User: The target is a bacterial ABM domain-containing protein: MSVHVLIERRFKGSPYPEHLQAIANFRIRAMEQGGYIRGETFVSREDPREVLVLSVWSSAEQWEKWLACEERRKLEEEMAAYLDGDSRIRVLRMAADYVSEAYSAGAGGE

The starting binder is a nanobody, numbered sequentially along its chain: EVQLVESGGGVVQPGGSLRLSCVASRISIIGLSMAWYRQTPGNQRDWLATITPLGYTSYADSVKGRFTVSRDNAKNTVYLQMNSLRPEDTALYYCRDMNRNYWGQGTLVTVSS

Predicted starting complex, target first:
Amino acid sequence: MSVHVLIERRFKGSPYPEHLQAIANFRIRAMEQGGYIRGETFVSREDPREVLVLSVWSSAEQWEKWLACEERRKLEEEMAAYLDGDSRIRVLRMAADYVSEAYSAGAGGE
Amino acid sequence: EVQLVESGGGVVQPGGSLRLSCVASRISIIGLSMAWYRQTPGNQRDWLATITPLGYTSYADSVKGRFTVSRDNAKNTVYLQMNSLRPEDTALYYCRDMNRNYWGQGTLVTVSS
């Protein structure tokens, strides 16, 4: 079951093209992993220091393998010098999938 | 409201071992990726280890082979087993919920002869 992963990063100042390229390098390495489906990078219109990455993975397990991968950790460490604070990661699934599983689990015993 | 509380720190000789605990309250760790960090005065917190909900782990090069992160979801607790401790491991150790960015208050580890 697929998951949607939102990563929020805040830069110390407005990002230069090389900062956005560093995020693109994350995507390039993620695309080489099993289970990566797609991703996009967004810059906030209200505050351009805020950058959001949305990625879609075929399963939580494949996302977790990437999260725990040493290559990803090293890329995150390199990016930390440009960031104001820690990245925030939210792992989400589609509401329809949640409802289907929750109803089936409960209804199975009713 | 949400609290992460580290414990198990103390004074130990070089080559010794300690097990740190991080107990969560008001939040279940079951779906969370949890991490350990350490900090020395005047420096940024250094990442040490991560453990995912499914149990995948990663380690900083400086602690790989000496430190082991684990979780006990029934006790809502994450552990850091620290072996072969060195004076440079002296620091304040923190656990972190990577999904919501909650941090503990830290537990002090001192490695000295």

Where do they meet?

Advisor: The nanobody's CDR2 loop lies against a helical stretch of the target that includes E61, E64, K65 and A68. Its CDR3 loop reaches the target's D86 and S87 and the strand from R88 to V91. All structures and effects here are computed, not measured in experiments.

User: If the nanobody carried P53R, L54I and Y56H, would it lose its grip?

Advisor: Yes, its predicted grip loosens sharply. In the starting CDR2, P53 rests on the target's E64, L54 covers E61 and E64, and Y56 hydrogen-bonds to E61 while lying against K65. The variant has no reliable pose, so the cause is unclear.

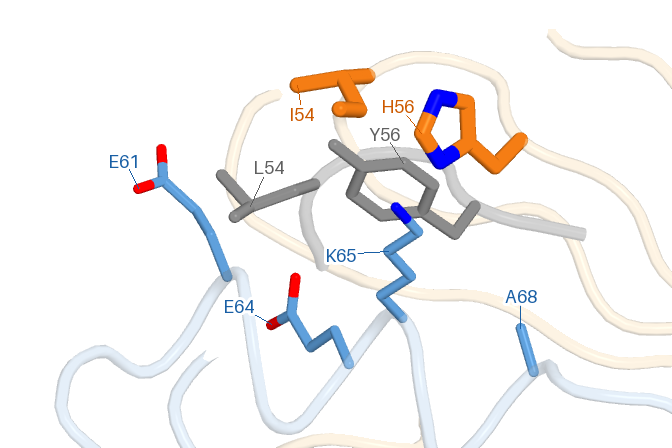
Y56H and L54I near the target's E61, E64 and K65, with old side chains gray, new ones orange and target residues blue. Each close-up shows one of several predicted models, with close polar atoms joined by dashes; a bond that most other predictions lack is treated as absent in the text.

User: With S33T, P53Y and L54P, is binding tightened or loosened?

Advisor: Greatly loosened, the prediction says, with no dependable placement. S33 in CDR1 only grazes the target's L67. Proline lacks a backbone NH, so L54P may break that position's backbone hydrogen bond to the target's E64.

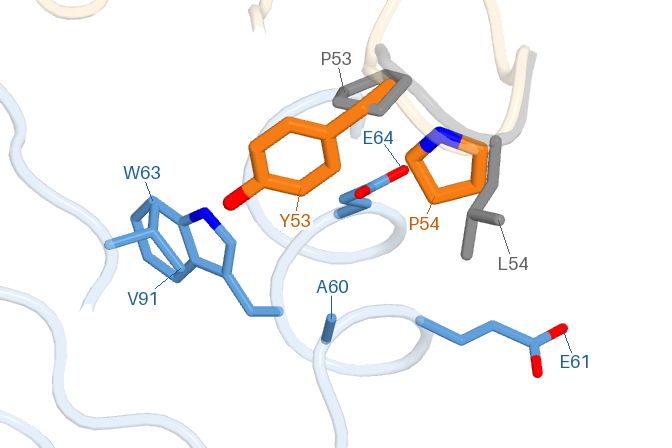
L54P and P53Y overlaid on the earlier pose, near the target's E61, W63 and E64.

User: What happens if we go with L32D and Y56D?

Advisor: Predicted binding gets much weaker, and the pose is uncertain. L32 in CDR1 has no lasting contact to lose. Y56D swaps a broad ring for a negative charge near the target's E61 and E64, which could repel it.

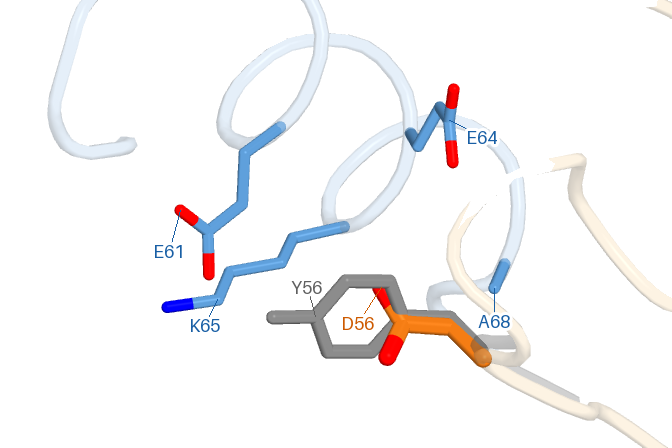
Y56D overlaid on the earlier pose, near the target's E61, E64 and K65.

User: Would Y56A with T57N cost it grip?

Advisor: Yes, a great deal in the model, which cannot place it confidently. T57 only brushes the target's A68, so the likelier cause is alanine uncovering the patch beneath Y56.

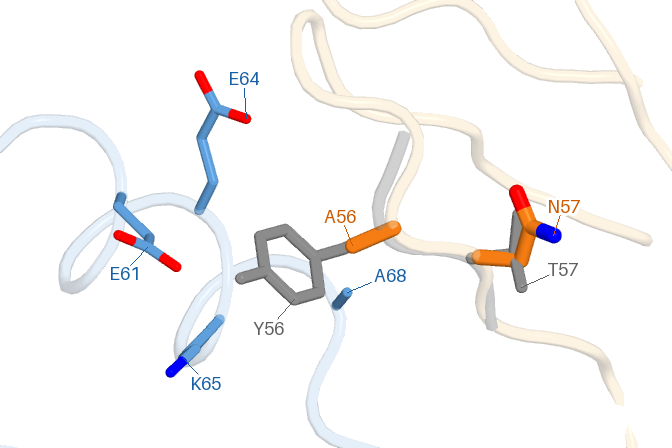
Y56A and T57N overlaid on the earlier pose, near the target's E61, K65 and A68.

User: Do S33A and R100Y tighten or loosen binding?

Advisor: They tighten it, by the look of the prediction, and this becomes the current lead. A33 grazes the target's L67 just as serine does. In CDR3, R100 has no steady partner, while Y100 lightly touches the target's R88. Removing a positive charge near that arginine may help, but the two mutations are not separated.

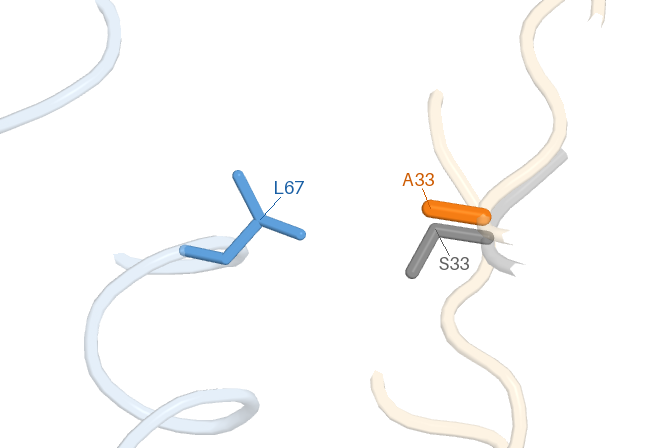
S33A beside the target's L67.

User: What happens when we add P53N, L54I and G55M?

Advisor: Modelled binding drops steeply, with no trustworthy pose. All three original residues meet the target's E64, G55 only faintly. Replacing proline and glycine together could reshape this CDR2 turn.

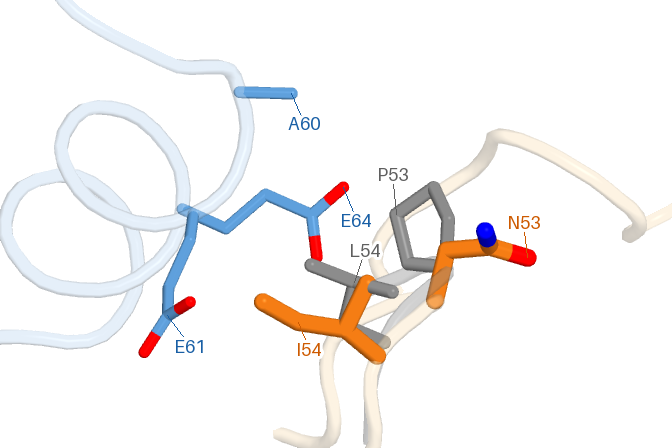
L54I and P53N near the target's A60, E61 and E64.

User: Would the current lead lose grip with G31D, G55L and Y56I?

Advisor: No, its predicted grip tightens, and all three are carried forward. Neither D31 nor L55 holds a steady contact. I56 gives up tyrosine's hydrogen bond to the target's E61 but still lies against E64 and K65, suggesting that nonpolar contact can suffice.

Elsewhere, the binder's L54 reaches A60, and S58 and N99 bond to the backbones of A68 and I89. Its K64 loses a salt bridge to the target's E70, and its R96 lets go of D86 and S87.

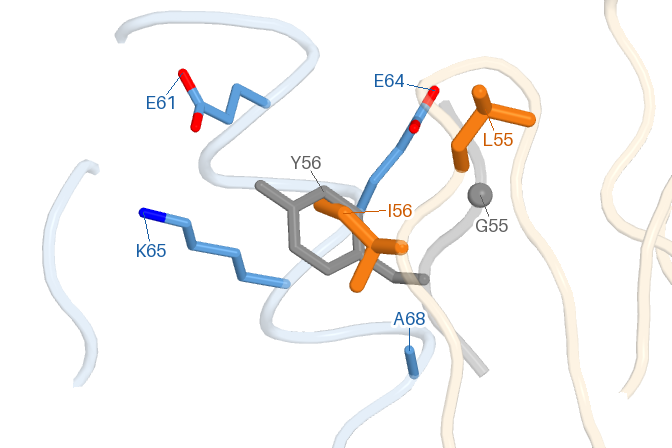
Y56I and G55L near the target's E61, E64 and K65.

User: With I30R, A33S and I56F, is it tighter or looser?

Advisor: Tighter, as computed, making this the current lead. Position 30 stays clear of the target, and the restored S33 still skims L67. The larger F56 adds the target's E61 to its contacts with E64 and K65, which may contribute. The binder's R96 regains D86 and S87, M98 replaces N99 in backbone pairing with I89, and S58 loses its bond to A68.

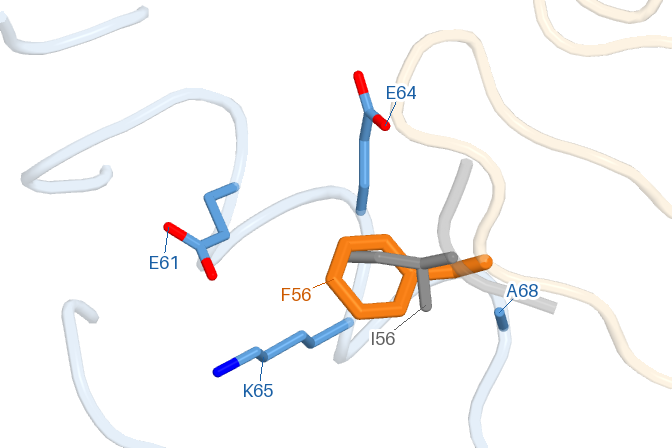
I56F near the target's E61, E64 and K65.

User: What if we go with F56I and M98L?

Advisor: Predicted binding improves, and both mutations join the current lead. I56 now covers the same three target residues as phenylalanine, so a ring seems unnecessary. In CDR3, L98 only brushes the target's I89, and the backbone pairing returns to N99. The binder's S58 recovers its bond to A68 and N101 settles against D86, while R96 loses its packing on D86 and its bond to S87. The gain may come from this reseating.

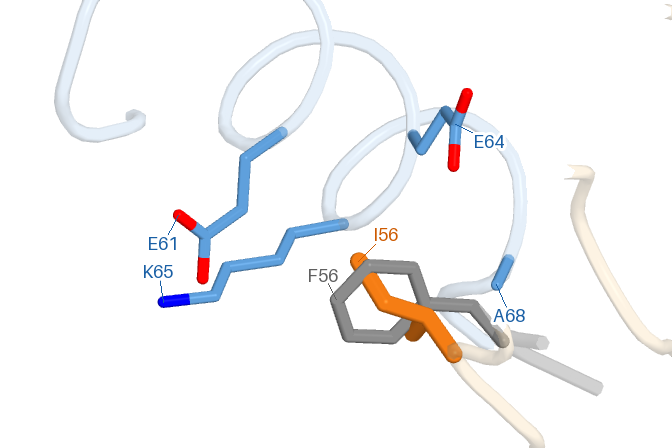
F56I near the target's E61, E64 and K65.

User: Would I56L, S58D and L98I weaken its hold?

Advisor: Yes, greatly, in the prediction. L56 keeps the target's E64 and K65 but loses E61, and I98 merely grazes L67 and I89. D58 forfeits serine's hydrogen bond to the A68 backbone and brings a negative charge near the target's E70, a plausible source of the loss.

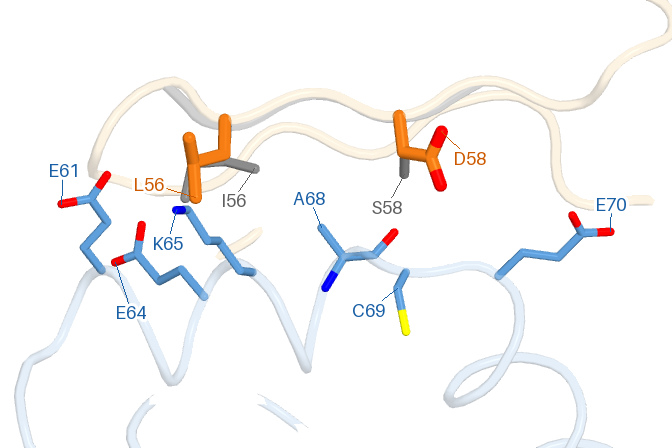
I56L and S58D near the target's E61, K65, A68 and E70.

User: Is binding tightened or loosened by I56R, N99V and Y100Q?

Advisor: Loosened by a wide margin, as modelled, with no convincing pose. In the current lead, I56 covers the helix, N99 hydrogen-bonds to the target's I89 backbone, and Y100 lies against R88 and R90. Valine has no polar side chain and glutamine no ring, so both halves of the interface may suffer.

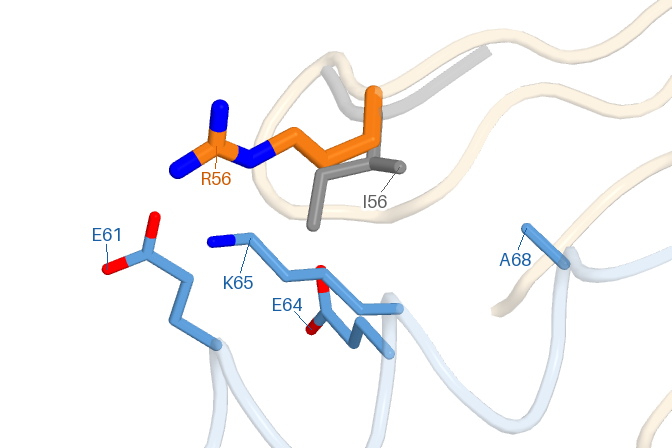
I56R overlaid on the earlier pose, near the target's E61, E64 and K65.

User: What do L54I and I56T do to binding?

Advisor: It is predicted to get much weaker, leaving the pose unresolved. L54 spans the target's A60, E61 and E64, and isoleucine, branching nearer the backbone, may fit there poorly. Threonine offers less nonpolar surface than I56 to E61, E64 and K65.

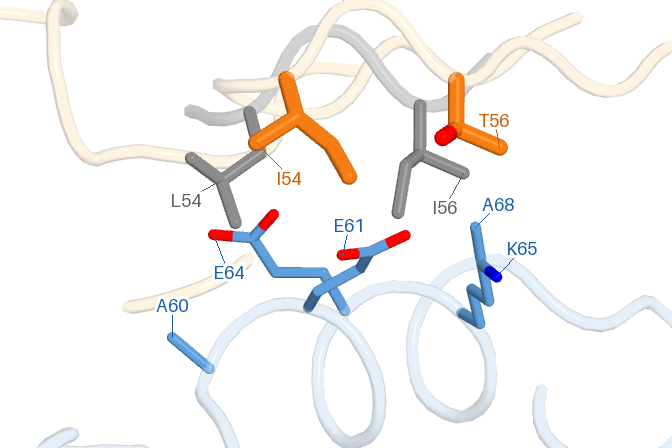
L54I and I56T near the target's A60, E61, E64 and K65.

User: If the T50W and Y100D variant were made, would it lose grip?

Advisor: Yes, the expected loss is large. In CDR2, T50 rests on the target's A68, whereas the bulky W50 meets R73 instead. D100 forms a salt bridge with the target's R88 but gives up tyrosine's packing against R88 and R90. The binder's D61 also comes near the like-charged E70. New contacts from its R96 and W103 to D86 apparently do not compensate.

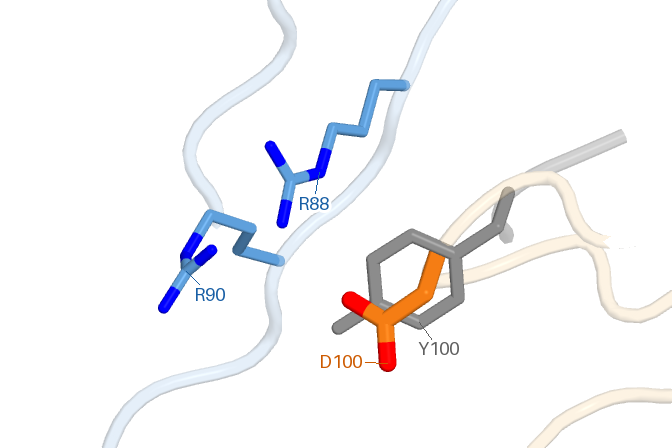
Y100D beside the target's R88 and R90.

User: With L54P and L98R, is it tighter or looser?

Advisor: Far looser, the model suggests, and no pose is credible. Proline again removes leucine's reach and backbone NH beside the target's E64. L98R puts a charge where leucine brushes the target's nonpolar I89. Either could be responsible.

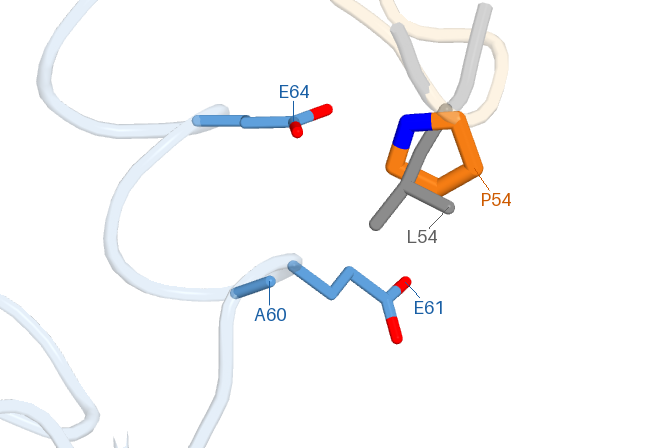
L54P overlaid on the earlier pose, near the target's A60, E61 and E64.

User: What happens with P53E, L54N and N101D?

Advisor: Computed binding falls sharply, without a reliable pose. P53 and L54 offer nonpolar surface to the target's E64, and both turn polar. N101 in CDR3 lies against the target's D86 and bonds to the S87 backbone. Acids at 53 and 101 would each face another acid, so repulsion is plausible.

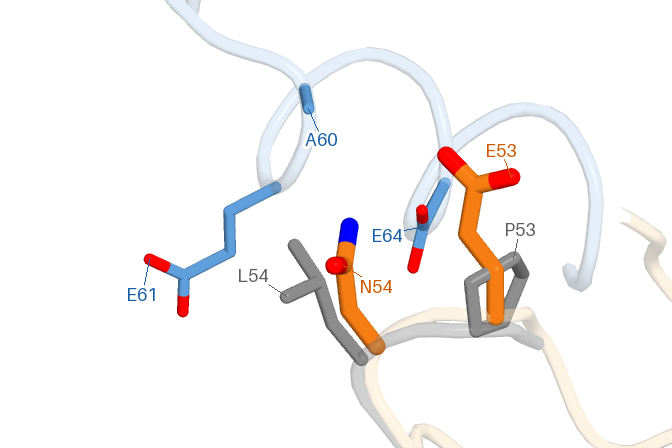
L54N and P53E overlaid on the earlier pose, near the target's A60, E61 and E64.

User: Would S58Y and Y100E loosen its grip?

Advisor: Yes, severely, in the prediction, and the placement is doubtful. Tyrosine may be too large where S58 bonds to the target's A68 backbone. Glutamate complements the target's R88 and R90 in charge but lacks the flat face that Y100 lays against them.

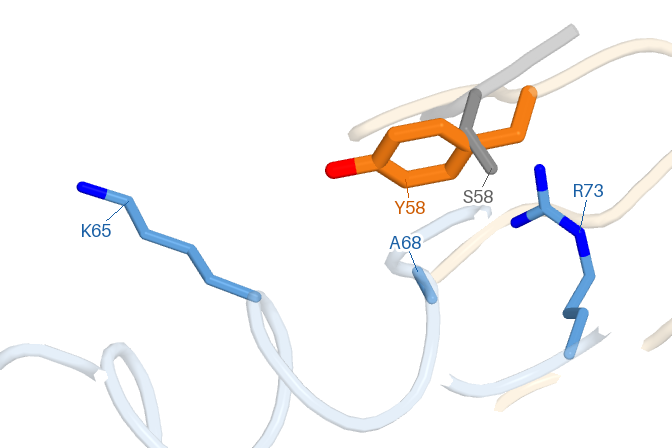
S58Y overlaid on the earlier pose, near the target's K65, A68 and R73.

User: Which design comes out best?

Advisor: The lead from the F56I and M98L step, which is predicted to bind far better than the start, with a confidently modelled interface. Its net mutations are I30R, G31D, G55L, Y56I, M98L and R100Y: EVQLVESGGGVVQPGGSLRLSCVASRISIRDLSMAWYRQTPGNQRDWLATITPLLITSYADSVKGRFTVSRDNAKNTVYLQMNSLRPEDTALYYCRDLNYNYWGQGTLVTVSS

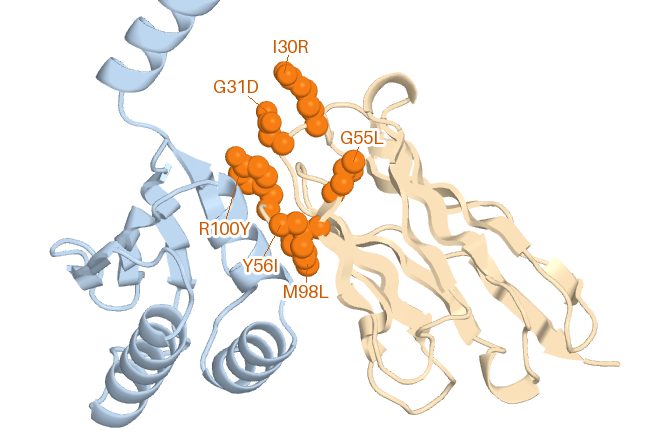
The final complex, with the target pale blue, the binder pale orange and side chains that differ from the start as orange spheres.

User: So what does this target want from a binder?

Advisor: The predictions favor nonpolar cover for its charged helix, whose glutamate and lysine side chains have carbon stems to pack against. The binder supplies P53, L54 and a sizeable residue at 56, where isoleucine and phenylalanine both appear in improved designs. T52 and the L54 backbone hydrogen-bond to the target's E64, the small T50 and S58 meet A68, and the framework's W47 rests on R73.

Along the strand, they favor asparagines at 99 and 101 bonding to the target's I89 and S87 backbones, and tyrosine at 100 against R88 and R90. The binder's R96 adds a salt bridge to D86.

They disfavor variants that replace L54, put small or charged residues at 56, add bulk at 50 or 58, or place acids at 53, 58, 100 or 101. Every step combines mutations, so each of these preferences is an inference.